Designing a nanobody against a DUF192 protein

The target is a DUF192 domain-containing protein from Marinococcus luteus.

Target sequence: MKLVDLHSRKVIAENVAGAYNFYQRFKGLMFKKHFPDSSGLHISPCPSIHTFWMKFPVDVLYLSRQMEVLEVDEKLRPGKIGKKVKGTASVIELPSGSIQAAGLAPGDVLALEEFPSRQIS

Starting nanobody, numbered sequentially along the chain: QVQLVESGGGSVQAGGSLRLSCAASGQTFSNILVGWFRQAPGKEREGVAALFVGSGSTYYADSVKGRFTVSLDNAKNTVYLQMNSLKPEDTALYYCAAPVYYVYPDGSTELKAYWGQGTQVTVSA

Predicted structure:
């Protein structure tokens, strides 16, 4: 999936994976050696996240059910509990610096877009 | 309310072994994540080992893999870190930690982090 800012049409991340079962949501990016550029992890449903046993800081987007950015965390360090943000339905984790590079702020509305299968006949 | 208490730290010569214990009081460990961190002087706190209670899956930092083993005794509500073949670079303050879904009396839940106060491990050459 691609993460896109709906207003600017800017692509924020090219390769966003979903963590949608209990185990995936709680494990997240634990013990991963690195977070590739242009990658992301969408964690849903998710009222809270943790960075325990992660090996690198991450950027965090706290999203409403309508995919509006409610709050951000830049370079959230390992071993922390994320923000308690009223109305959060899901979270997207991005490589450190992604929020600043894309100019993301509370109030921005985002979308996760899938590429259709390409057919060459 | 969850309280974590570490014990088992001490001084040992290189090549020796120690077993750390982390006893939990309050809510028991349940289908969640618990494990160990360490902090050497002048360094950032680093994750050492983790255990998913439900699946029993374990994870280790590369620097300790093959030497350290994390385990759980559900009956005693205690997590252990068995440390073998200790090296001087293992010298640190060791912490037990758990991100836990805390259940309030009204049935509501919150994701909270609980940390022990730490137990010192010193490995002499």
């Amino acid at each position: 999936m691609k993460l896109v800012d709906l207003h600017s049409r800017k692509v924020i991340a090219e390769n966003v994976a979903g963590a949608y079962n209990f185990y995936q949501r709680f494990k997240g990016l634990m013990f991963k050696k690195h977070f590739p550029d242009s990658s992301g992890l969408h964690i849903s449903p998710c009222p809270s996240i943790h960075t325990f046993w992660m090996k690198f800081p991450v950027d965090v987007l706290y999203l409403s059910r309508q995919m509006e950015v409610l709050e951000v965390d830049e370079k959230l360090r390992p071993g922390k509990i994320g923000k308690k943000v009223k109305g959060t339905a899901s979270v997207i984790e991005l490589p450190s610096g992604s929020i600043q590079a894309a100019g993301l702020a509370p109030g921005d509305v985002l979308a996760l877009e899938e590429f259709p299968s390409r057919q060459i006949s | 309310q969850v309280q974590l208490v570490e014990s088992g730290g001490g001084s040992v010569q290189a090549g020796g072994s120690l077993r750390l214990s982390c006893a939990a009081s309050g809510q028991t460990f349940s289908n969640i994540l618990v494990g160990w961190f360490r902090q050497a002087p002048g360094k950032e706190r680093e994750g050492v080992a983790a255990l998913f209670v439900g699946s029993g899956s374990t994870y280790y930092a590369d620097s300790v893999k093959g030497r350290f083993t994390v385990s759980l005794d559900n009956a005693k509500n205690t997590v252990y870190l068995q440390m073998n073949s200790l090296k001087p670079e293992d010298t640190a303050l060791y912490y037990c930690a758990a991100p836990v879904y805390y259940v309030y009396p009204d049935g509501s839940t919150e994701l909270k982090a609980y940390w022990g106060q730490g137990t010192q491990v010193t490995v002499s050459a």

All structures and binding effects here are computed predictions, so experiments might show something different.

Do the binder substitutions F52Y and S55I increase binding, decrease it or leave it unchanged?

Prediction: essentially unchanged. In CDR2, the new tyrosine trades target Y23, K27 and M30 for F22 and F26, while I55 meets target Y23 as the serine did. Contacts also shift elsewhere, with no clear net benefit. The starting design remains the reference, the best design so far.

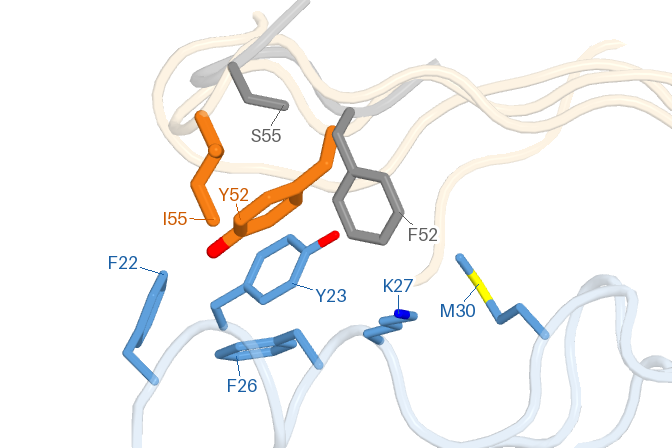
F52Y and S55I near target F22, Y23 and F26, with old side chains gray, new ones orange and target residues blue. Each close-up shows one of several predicted models, with close polar atoms joined by dashes; the text follows the consensus of the predictions, so the two can differ.

Where does a candidate with G35Y and A113V land relative to the reference?

Prediction: below it. Binder G35 in CDR1 only grazes target W53, while A113 in CDR3 rests against target F52 and I81. Both substitutions add bulk, so crowding is plausible, but the candidate cannot be placed reliably on the target.

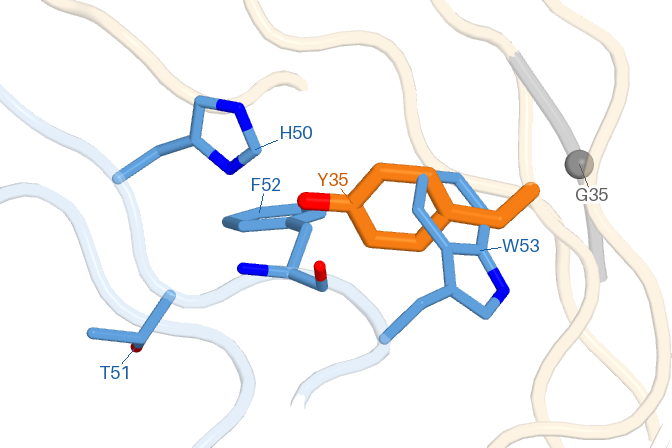
G35Y overlaid on the reference pose, near target H50, F52 and W53.

If the binder carried F52Y and L111N, would binding get stronger?

Prediction: no, it would weaken. Binder L111 in CDR3 nestles among target F26, S48, I49 and I81. The new contacts are uncertain, but F52Y was tolerated in another pairing, which casts suspicion on putting polar asparagine in this largely hydrophobic pocket.

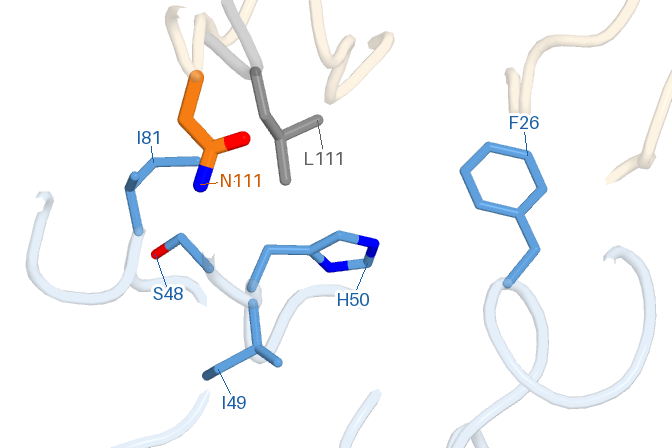
L111N among target F26, S48, I49 and I81.

Is binding increased, decreased or unchanged by L111F alone?

Prediction: decreased. No dependable arrangement emerges for this complex. Phenylalanine is hydrophobic too, so the pocket formed by target F26, I49 and I81 seems to select for leucine's shape as well as its chemistry.

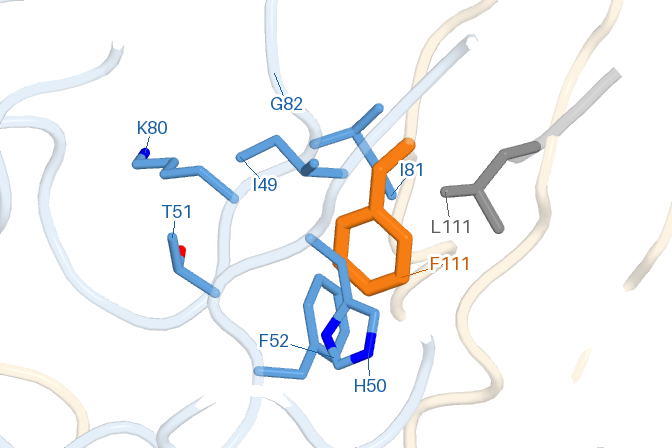
L111F overlaid on the reference pose, near target I49, H50 and I81.

How does a candidate with I32D and P99A compare with the reference?

Prediction: it falls below. Binder I32 in CDR1 contacts target F26, and P99 in CDR3 lies against target H50, F52 and W53. Aspartate brings charge to an oily patch and alanine offers less surface. Either could hurt, and the new geometry is unresolved.

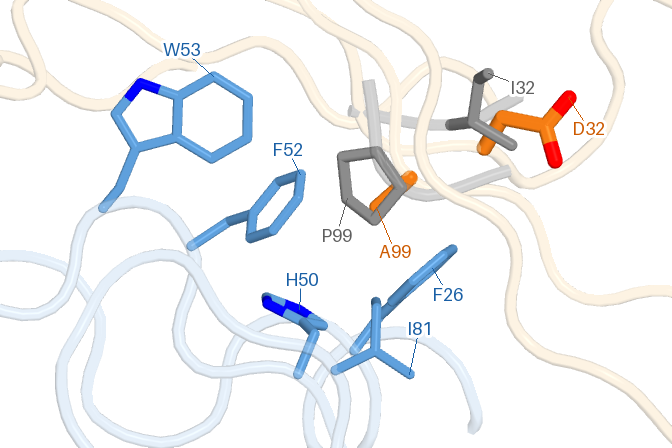
I32D and P99A near target F26, H50, F52 and W53.

Would L111R strengthen binding?

Prediction: no, it would weaken it. Arginine puts a long, charged side chain where leucine meets target F26, I49 and I81. A mismatch is likely, though there is no trustworthy structure to inspect.

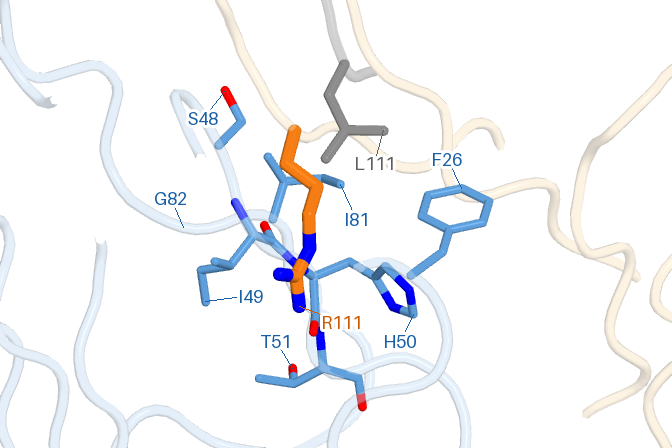
L111R overlaid on the reference pose, near target F26, I49 and I81.

Does L33N raise binding, lower it or leave it alone?

Prediction: it lowers it. Binder L33 in CDR1 touches target F26, M30 and W53, all hydrophobic. The candidate's placement is uncertain, but an amide probably makes a poor replacement for leucine in such company.

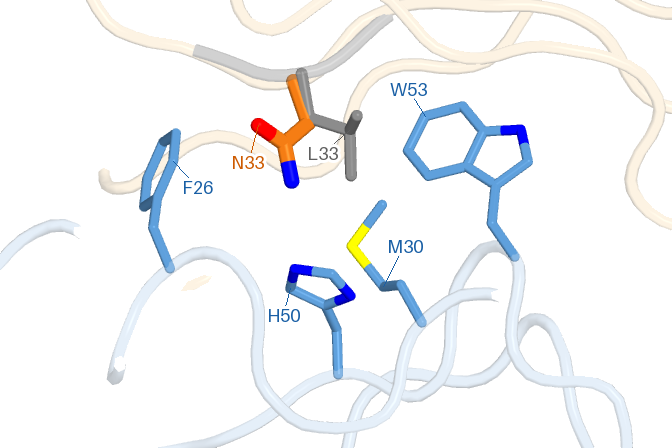
L33N beside target F26, M30 and W53.

Where does the P99I candidate stand against the reference?

Prediction: above it. Isoleucine keeps proline's contacts with target H50 and F52, gives up W53, and reaches F26 and I81. Its branched hydrocarbon may fill this space better. Elsewhere, binder Y101 gains target F22 and binder F52 loses target M30. This candidate becomes the reference.

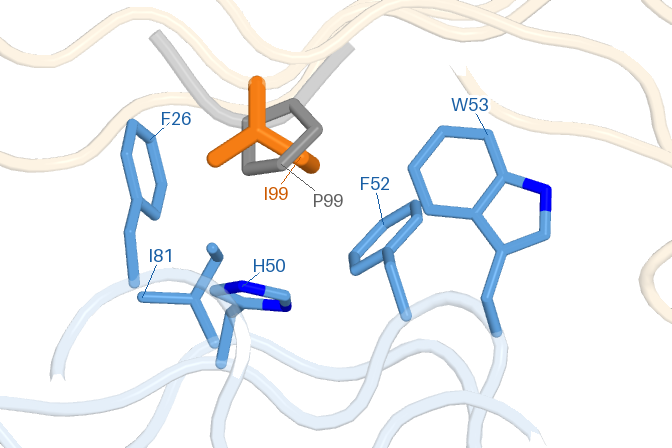
P99I among target F26, H50, F52, W53 and I81.

If the binder also carried G35R, would it bind more tightly?

Prediction: no, far more weakly. The complex cannot be modelled with confidence. As with tyrosine earlier, there may be too little room for a large side chain where glycine approaches target W53.

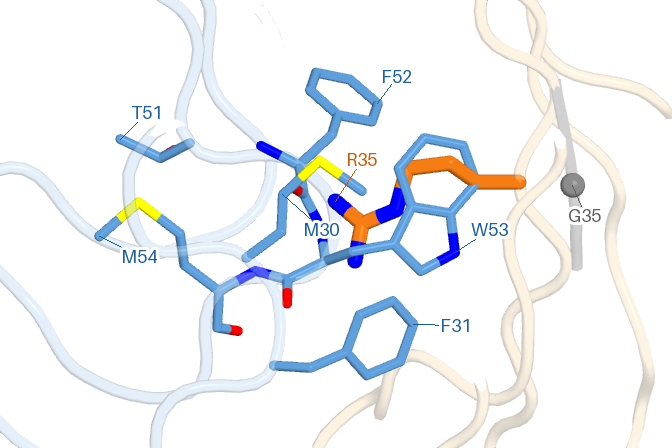
G35R overlaid on the reference pose, near target M30, F52 and W53.

Is binding increased, decreased or unchanged with V34M and Y101Q?

Prediction: greatly increased. In CDR1, M34 only brushes target W53, as valine did. In CDR3, Q101 keeps target F26 but loses F22. Binder I32 picks up both of those rings and L111 gains target S48, while binder N31 loses target F22, and binder L33 and I99 lose target F26. This reshuffling does not readily explain so large a gain, and neither substitution can take sole credit. Both join the reference.

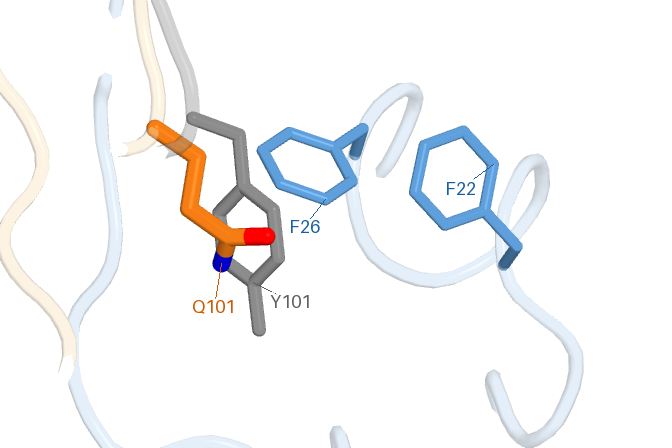
Y101Q beside target F22 and F26.

Where does a candidate with K112Y and A113G land?

Prediction: above the reference. In CDR3, Y112 skims target I81, as lysine did, and now K84 too, while G113 retains only a trace of alanine's contact with target F52 and I81. The gains lie nearby: binder L111 forms a backbone hydrogen bond to target K84, binder A97 reaches target W53, and binder W115 meets target G79. The pair may let the loop settle more snugly, and both are carried forward.

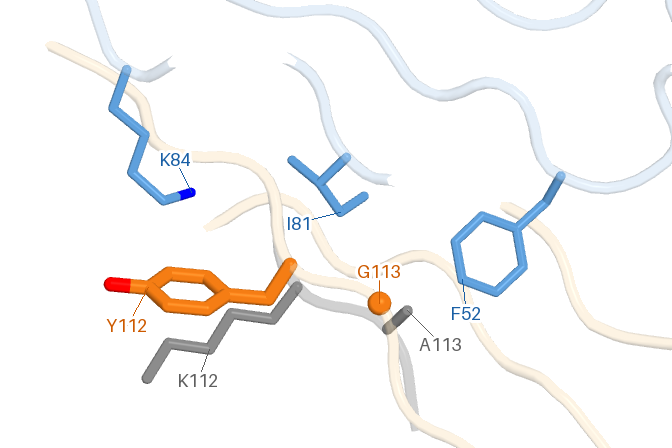
K112Y and A113G near target F52, I81 and K84.

Would G35W together with L111Q make binding stronger?

Prediction: no, much weaker. Tryptophan adds bulk beside target W53, and polar glutamine replaces the leucine lying against target F26, I49 and I81. No reliable binding mode emerges, but both changes echo earlier setbacks at these positions.

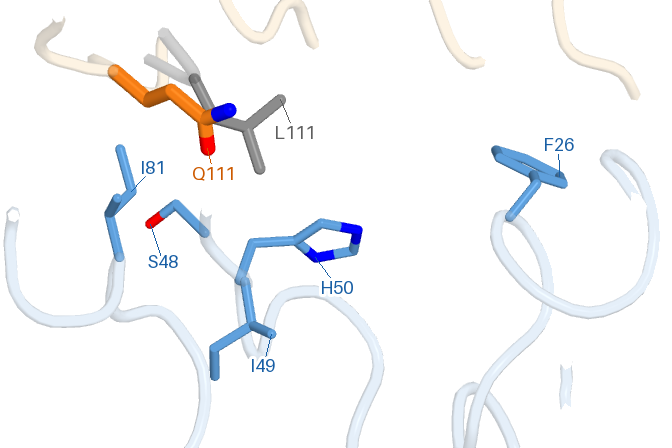
L111Q among target F26, S48, I49 and I81.

Do A50G and L111F increase binding, decrease it or make no difference?

Prediction: they decrease it sharply. In CDR2, G50 loses target F31 and scarcely reaches W53. Binder F111 trades target I81 for H50 and adds a backbone hydrogen bond to target S48. Among other shifts, binder I32 loses target F22 and F26, and binder A61 loses target F31. Lost packing may outweigh the new bond, although the blame cannot be divided between the substitutions.

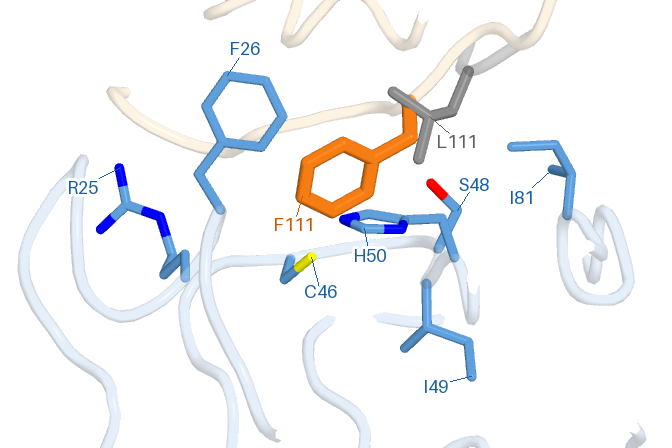
L111F among target F26, S48, I49, H50 and I81.

How does a candidate with I32V and Y59N fare against the reference?

Prediction: it lands far below. Binder V32 still meets target F22 and F26. In CDR2, N59 keeps target F31 but loses the contact tyrosine made with K27. Losing that broad ring is a plausible cause, though the smaller valine may contribute.

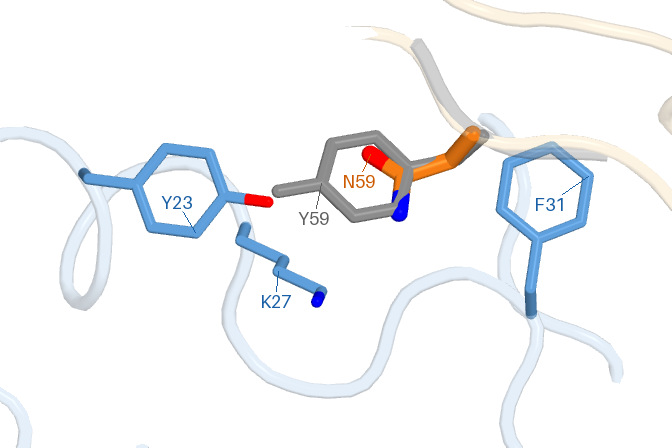
Y59N near target Y23, K27 and F31.

If the binder carried Y112F and G113Y, would binding get stronger?

Prediction: no, it would weaken greatly. In the reference, binder Y112 lightly touches target I81 and K84, and binder G113 just reaches target F52 and I81. The new contacts are unknown, but crowding at position 113 would also fit the earlier candidate containing A113V.

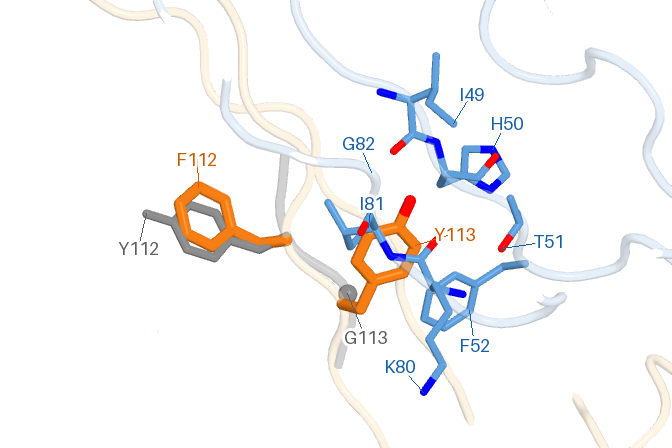
Y112F and G113Y overlaid on the reference pose, near target H50, F52 and I81.

The best design overall carries V34M, P99I, Y101Q, K112Y and A113G. It is predicted to bind far better than the start, through a confidently modelled interface.

Final sequence: QVQLVESGGGSVQAGGSLRLSCAASGQTFSNILMGWFRQAPGKEREGVAALFVGSGSTYYADSVKGRFTVSLDNAKNTVYLQMNSLKPEDTALYYCAAIVQYVYPDGSTELYGYWGQGTQVTVSA

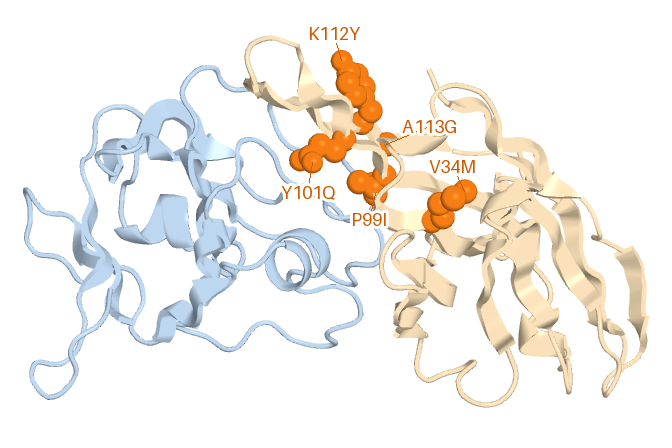
The final complex, with the target pale blue, the binder pale orange and side chains that differ from the start as orange spheres.

The predictions favor a binder that covers the target's aromatic residues with well-fitted hydrophobic side chains. That means binder I32 against target F22 and F26, binder L33 against target M30 and W53, binder I99 against target H50 and F52, and binder L111 among target F26, I49 and I81. They also favor keeping binder A50 and Y59 beside target F31, and retaining M34 with Q101 and Y112 with G113, whose benefits appear only as pairs.

Other contacts in the final model are never tested by substitution. Binder F37 and W115 lie against target F52, and binder W36 and A49 make backbone hydrogen bonds to target W53. Binder E44, D62 and E110 form salt bridges with target R77, K33 and K84, respectively.

The predictions argue against large side chains at binder position 35, polar asparagine at 33, and aromatic, charged or polar replacements for L111. On the weaker evidence of paired substitutions, they also discourage bulk at 113 and negative charge at 32.